Designing a nanobody against nitrogenase-associated protein from Bradyrhizobium

Target sequence: MATIIFYQKPGCATNARQIQALKSAGHNVIAQDILKKPWDAEELRGFFGNMPVGSWFNRAAPRIKSGEVNPDTIDAASALALMVGDPLLIRRPLIDVDGARCAGLDHEPVLSLLGRKTQDDLEGCLHEANRTRCPQM

Starting nanobody, numbered sequentially along the chain: QVQLVESGGALVQPGGSLRLSCAASGFTVRSRIMRWYRQAPGKEREWVAGMYKNSDRTSYEDSVKGRFTISRDDARNTVYLQMNSLKPEDTAVYYCNVFKGGYYWGQGTQVTVSS

All structures and outcomes here come from comparing computer predictions, not from measurements.

1. Imagine changing the binder's tyrosine 52 to arginine, in CDR2. How would affinity compare with that of the parent, the best design so far? Result: lower predicted affinity. Tyr52 rests against the target's Pro38, and the mutant has no reliable bound position. Aromatic rings stack well on proline, which a flexible, charged arginine probably does less well.

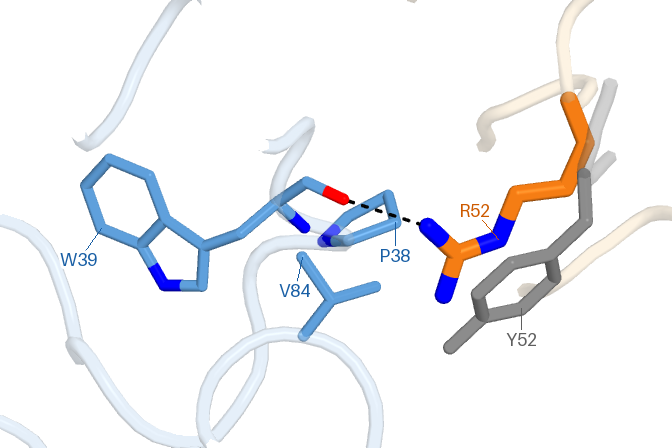
Tyrosine 52 to arginine, with the old side chain gray, the new one orange, and target Pro38, Trp39 and Val84 blue. The close-ups each come from a single predicted structure, whose polar contacts are dashed; the text follows the consensus of the predictions, so the two can differ.

2. Does glycine 101 to histidine, in CDR3, help or hurt? Result: it helps predicted binding. Glycine only grazes the target's Glu42, whereas histidine has a side chain that hydrogen-bonds to it, the likely source of the gain. This mutant becomes the parent.

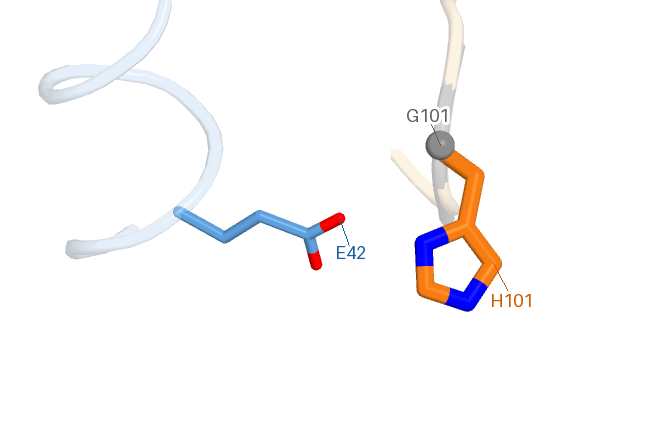
Glycine 101 to histidine, beside target Glu42.

3. What would you expect from arginine 32 to valine and arginine 35 to methionine in CDR1, with phenylalanine 99 to valine in CDR3? Result: expect much weaker binding. In the parent, Arg32 has no steady partner, but Arg35 forms a salt bridge with target Glu43 and a hydrogen bond to the Pro38 backbone. Binder Phe99 lies against target Glu42, Glu43 and Arg101. Losing these contacts may explain the drop, but the mutant cannot be placed confidently, and no one substitution can be blamed.

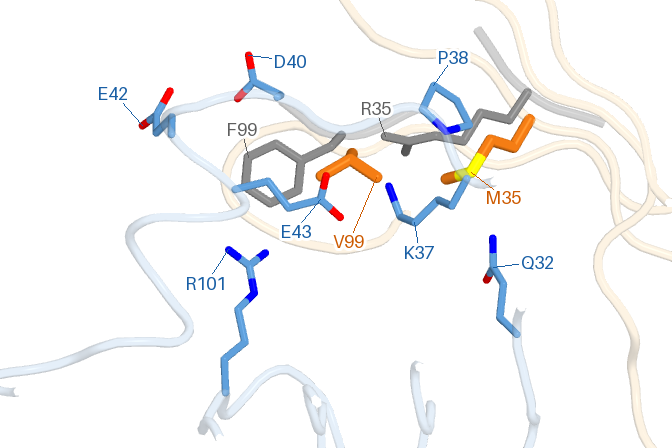
Arginine 35 to methionine and phenylalanine 99 to valine, with target Pro38, Glu42, Glu43 and Arg101.

4. Does lysine 53 to arginine in CDR2, with phenylalanine 99 to asparagine, compromise binding? Result: yes, severely, in the prediction. The parent's Lys53 forms a salt bridge with target Asp40. Arginine keeps that charge, while the small, polar asparagine gives up Phe99's broad packing surface. The lost ring is a plausible cause, though the substitutions are not separated and the mutant's placement is uncertain.

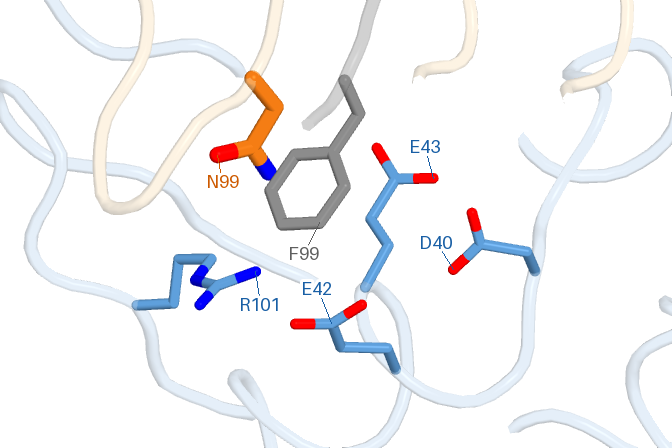
Phenylalanine 99 to asparagine, with target Glu42, Glu43 and Arg101.

5. Which way does binding move with tyrosine 52 to serine? Result: sharply downward, as modelled. No dependable complex emerges. Serine is probably too short to cover target Pro38 as tyrosine does, and with arginine also losing ground, the position appears to prefer a ring.

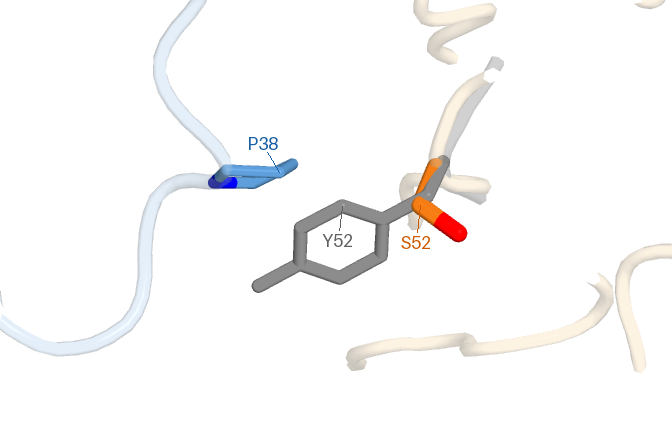
Tyrosine 52 to serine, with target Pro38.

6. Is combining arginine 35 to isoleucine, tyrosine 52 to aspartate and phenylalanine 99 to leucine a gain, a loss or neutral? Result: a large predicted loss. The binder gives up its salt bridge to target Glu43, one ring on Pro38 and another against Glu42, Glu43 and Arg101. Any of these could matter, and the new contacts are too uncertain to interpret.

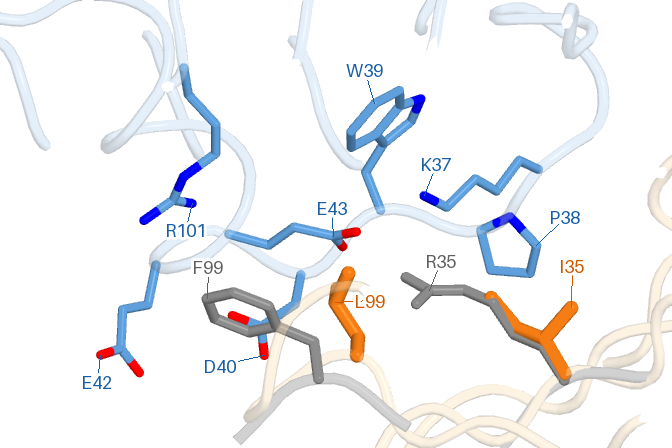
Phenylalanine 99 to leucine and arginine 35 to isoleucine, overlaid on the parent's pose, with target Pro38, Glu43 and Arg101.

7. Imagine lysine 53 to leucine and serine 59 to leucine in CDR2, plus histidine 101 to tyrosine. How would affinity compare? Result: far lower predicted affinity. In the parent, Lys53 pairs with target Asp40, Ser59 hydrogen-bonds to the target's Lys36 backbone, and His101 to target Glu42. Leucine side chains cannot make such polar links, and tyrosine has a different reach from histidine. These changes may together explain why no clear binding arrangement appears.

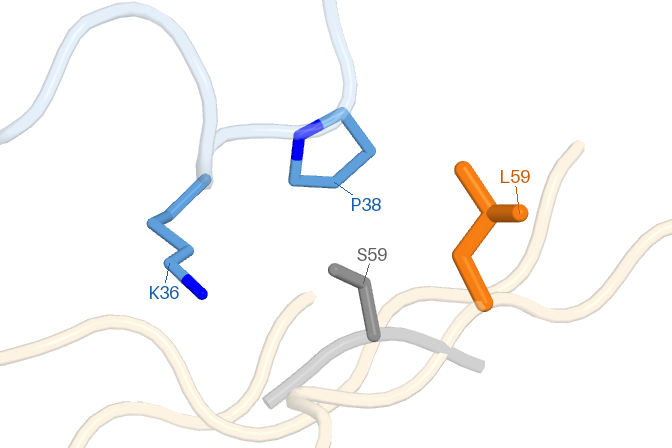
Serine 59 to leucine, with target Lys36 and Pro38.

8. Does arginine 32 to threonine with isoleucine 33 to threonine, both in CDR1, help or hurt? Result: it helps, by the prediction. Position 32 has no steady partner before or after. Ile33 touches target Pro38, Trp39 and Asp40, while the smaller Thr33 keeps only Pro38, and binder Tyr52 now reaches target Val84. The smaller residue may let neighboring loops settle differently, but the contacts do not fully explain the gain. Both substitutions carry forward.

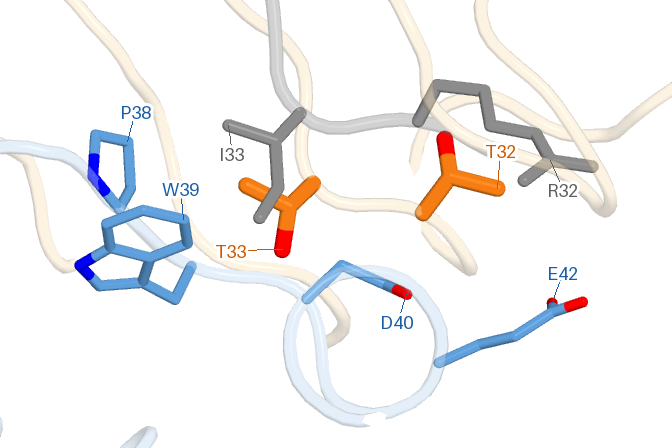
Isoleucine 33 to threonine and arginine 32 to threonine, with target Pro38, Trp39, Asp40 and Glu42.

9. What would you expect from returning threonine 32 to arginine? Result: expect roughly unchanged binding. Arg32 now forms a salt bridge with target Glu42, where threonine had no steady contact, but the cost of taking charges out of water may offset it. The tie suggests that Thr33 accounts for the previous gain. The parent keeps Thr32.

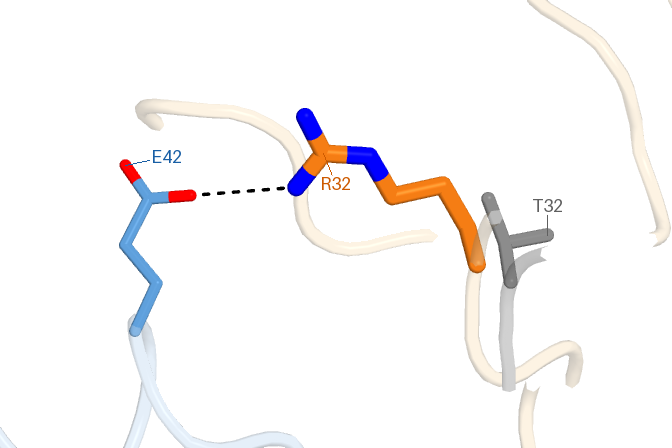
Threonine 32 to arginine, beside target Glu42.

10. Does combining threonine 32 to arginine, arginine 35 to tryptophan and phenylalanine 99 to tyrosine compromise binding? Result: no, it is a predicted improvement. Trp35 loses the salt bridge to target Glu43 but keeps the hydrogen bond to the Pro38 backbone and spreads across Lys37, Pro38, Asp40 and Glu43. It also removes a positive charge from beside Lys37. Tyr99 keeps phenylalanine's packing and adds a hydrogen bond to target Arg101. Binder Arg32 pairs with target Glu42, while Thr33 and Ser59 gain contact with target Asp40 and Pro38, respectively. Since Arg32 alone is neutral, the benefit probably involves one or both new aromatic residues. All three substitutions join the parent.

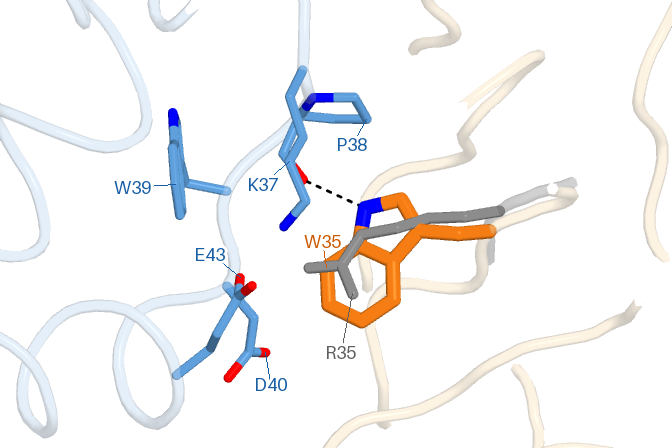
Arginine 35 to tryptophan, with target Lys37, Pro38, Asp40 and Glu43.

11. Which way does binding move with glycine 50 to tyrosine in CDR2 and tyrosine 103 to alanine in CDR3? Result: steeply downward in the prediction. Gly50 just brushes target Pro38, so a bulky ring may not fit there. Alanine cannot reproduce Tyr103's packing and hydrogen bond with target Glu43. Either change could be responsible, and the mutant has no trustworthy pose.

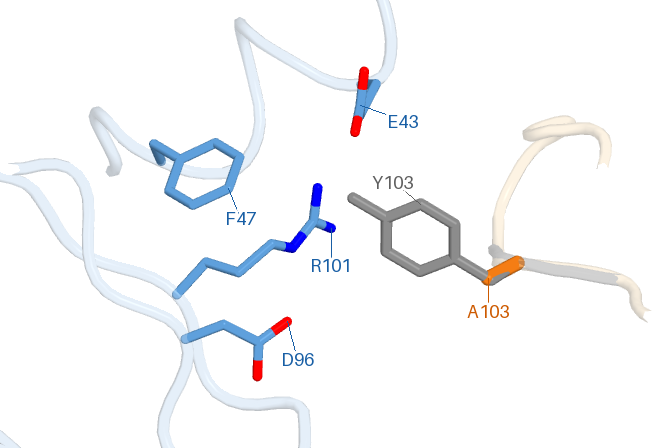
Tyrosine 103 to alanine, overlaid on the parent's pose, with target Glu43, Phe47, Asp96 and Arg101.

12. Is tyrosine 103 to phenylalanine a gain, a loss or neutral? Result: a large predicted loss. Only the hydroxyl is removed, yet the binder no longer docks convincingly. This points to the hydrogen bond with target Glu43 as an important anchor.

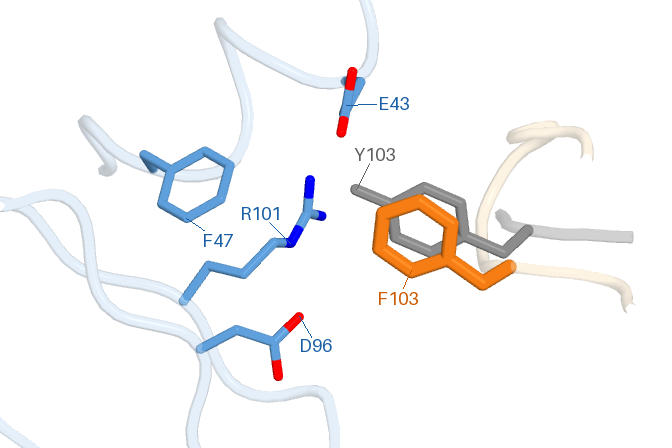
Tyrosine 103 to phenylalanine, with target Glu43, Phe47, Asp96 and Arg101.

13. Imagine changing only tyrosine 99 to arginine. How would affinity compare? Result: much lower predicted affinity. Arginine might seem suited to target Glu42 and Glu43, but Tyr99 also packs against and hydrogen-bonds to target Arg101. Losing the ring and bringing like charges together are plausible causes, although the mutant's geometry is unresolved.

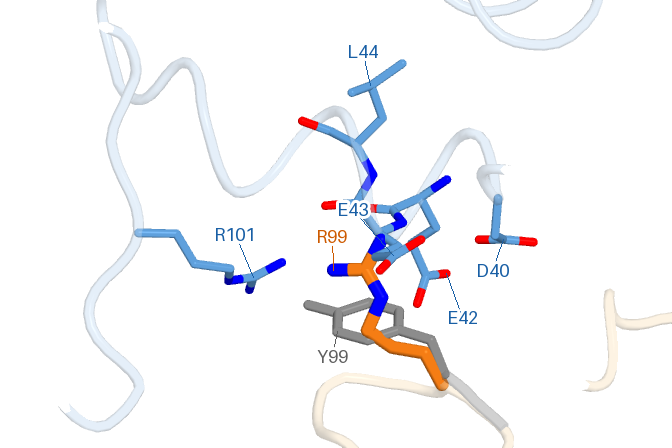
Tyrosine 99 to arginine, overlaid on the parent's pose, with target Glu42, Glu43 and Arg101.

14. Does tyrosine 103 to histidine help or hurt? Result: it hurts predicted binding badly. Histidine still touches target Glu43 but makes no hydrogen bond to it, and binder Trp35 loses contact with target Lys37. Together with the phenylalanine mutant, this suggests that the position needs a hydrogen-bond donor with tyrosine's reach.

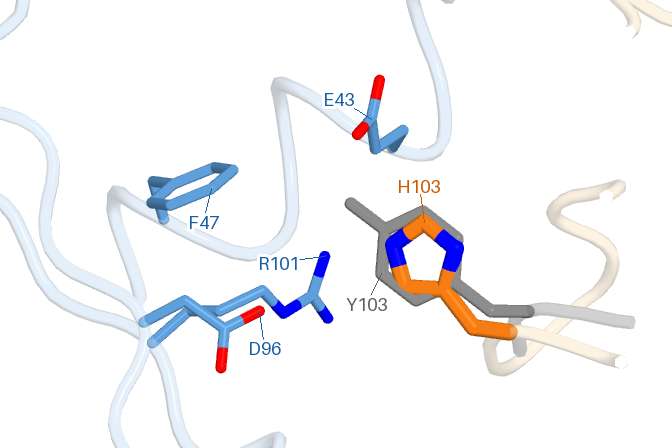
Tyrosine 103 to histidine, with target Glu43, Phe47, Asp96 and Arg101.

15. What would you expect from tryptophan 35 to histidine with histidine 101 to glutamate? Result: expect about the same binding. His35 keeps the packing on target Lys37 and Pro38 and the backbone hydrogen bond, but loses Asp40 and Glu43. Binder Thr33 also slips off Asp40. Glu101 trades hydrogen bonds to target Glu42 for a close approach of like charges. These contacts look poorer and do not explain the tie. The parent is retained.

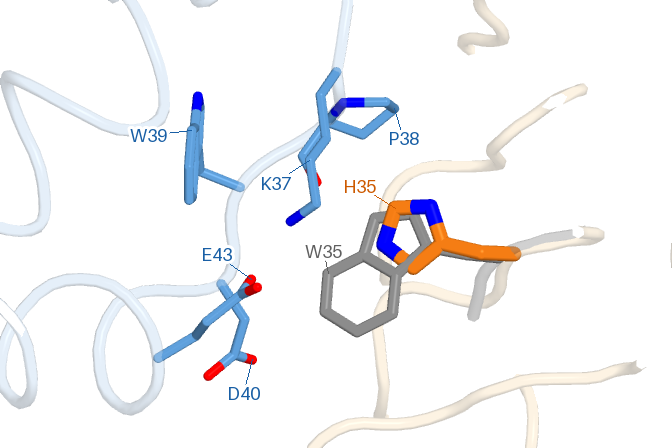
Tryptophan 35 to histidine, with target Lys37, Pro38, Asp40 and Glu43.

16. Does lysine 53 to tyrosine compromise binding? Result: no, predicted binding improves. In this parent, Lys53 no longer has a steady partner, whereas tyrosine lies against target Asp40, Ala41 and Val84. Binder Arg32 gains a salt bridge to Asp40, and Thr33 now touches target Trp39 and hydrogen-bonds to its backbone. The ring probably covers a partly nonpolar patch and helps seat CDR1. The substitution is kept.

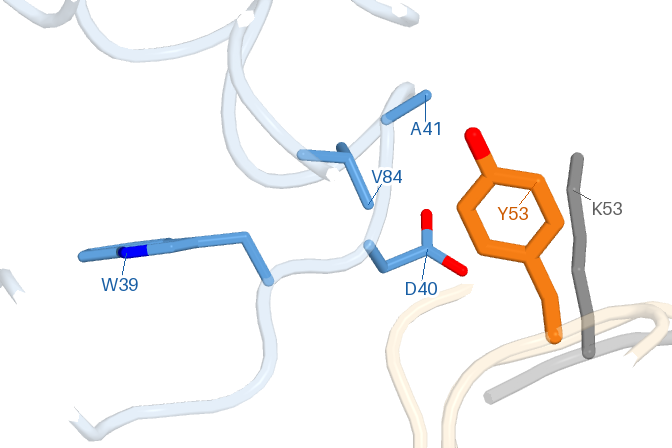
Lysine 53 to tyrosine, with target Trp39, Asp40, Ala41 and Val84.

This last mutant is the best design, with a confidently modelled interface and far better predicted binding than the start. It carries isoleucine 33 to threonine, arginine 35 to tryptophan, lysine 53 to tyrosine, phenylalanine 99 to tyrosine and glycine 101 to histidine.

Final sequence: QVQLVESGGALVQPGGSLRLSCAASGFTVRSRTMWWYRQAPGKEREWVAGMYYNSDRTSYEDSVKGRFTISRDDARNTVYLQMNSLKPEDTAVYYCNVYKHGYYWGQGTQVTVSS

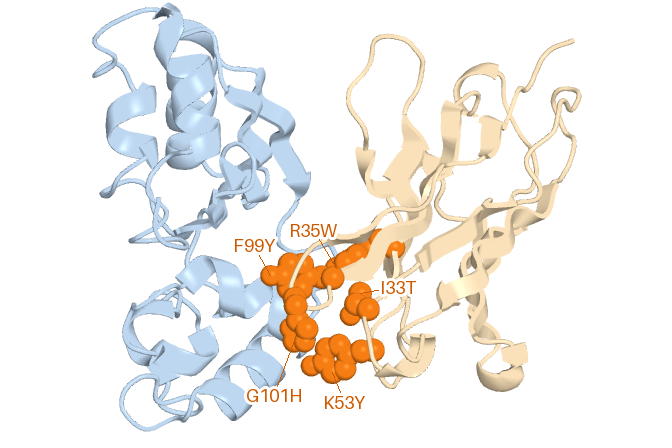
The final complex, with the target pale blue, the binder pale orange and the side chains that differ from the start as orange spheres.

The predictions favor a binder that covers the target's Lys36 to Glu43 stretch with aromatic rings and well-placed hydrogen bonds. Binder Trp35, framework Trp47 and Tyr52 gather around target Pro38, Tyr53 extends to target Ala41 and Val84, and a small, polar Thr33 meets the target backbone. In CDR3, the favored pairings are Tyr99 with target Arg101, His101 with target Glu42 and, especially, Tyr103 with target Glu43. Binder positions 35 and 101 show some latitude when changed together.

The predictions argue against removing the rings at binder positions 52 and 99 or the hydroxyl at 103. Although the site is rich in acidic residues, added positive charge is not enough: arginine is neutral at binder position 32 and unfavorable at 52 and 99.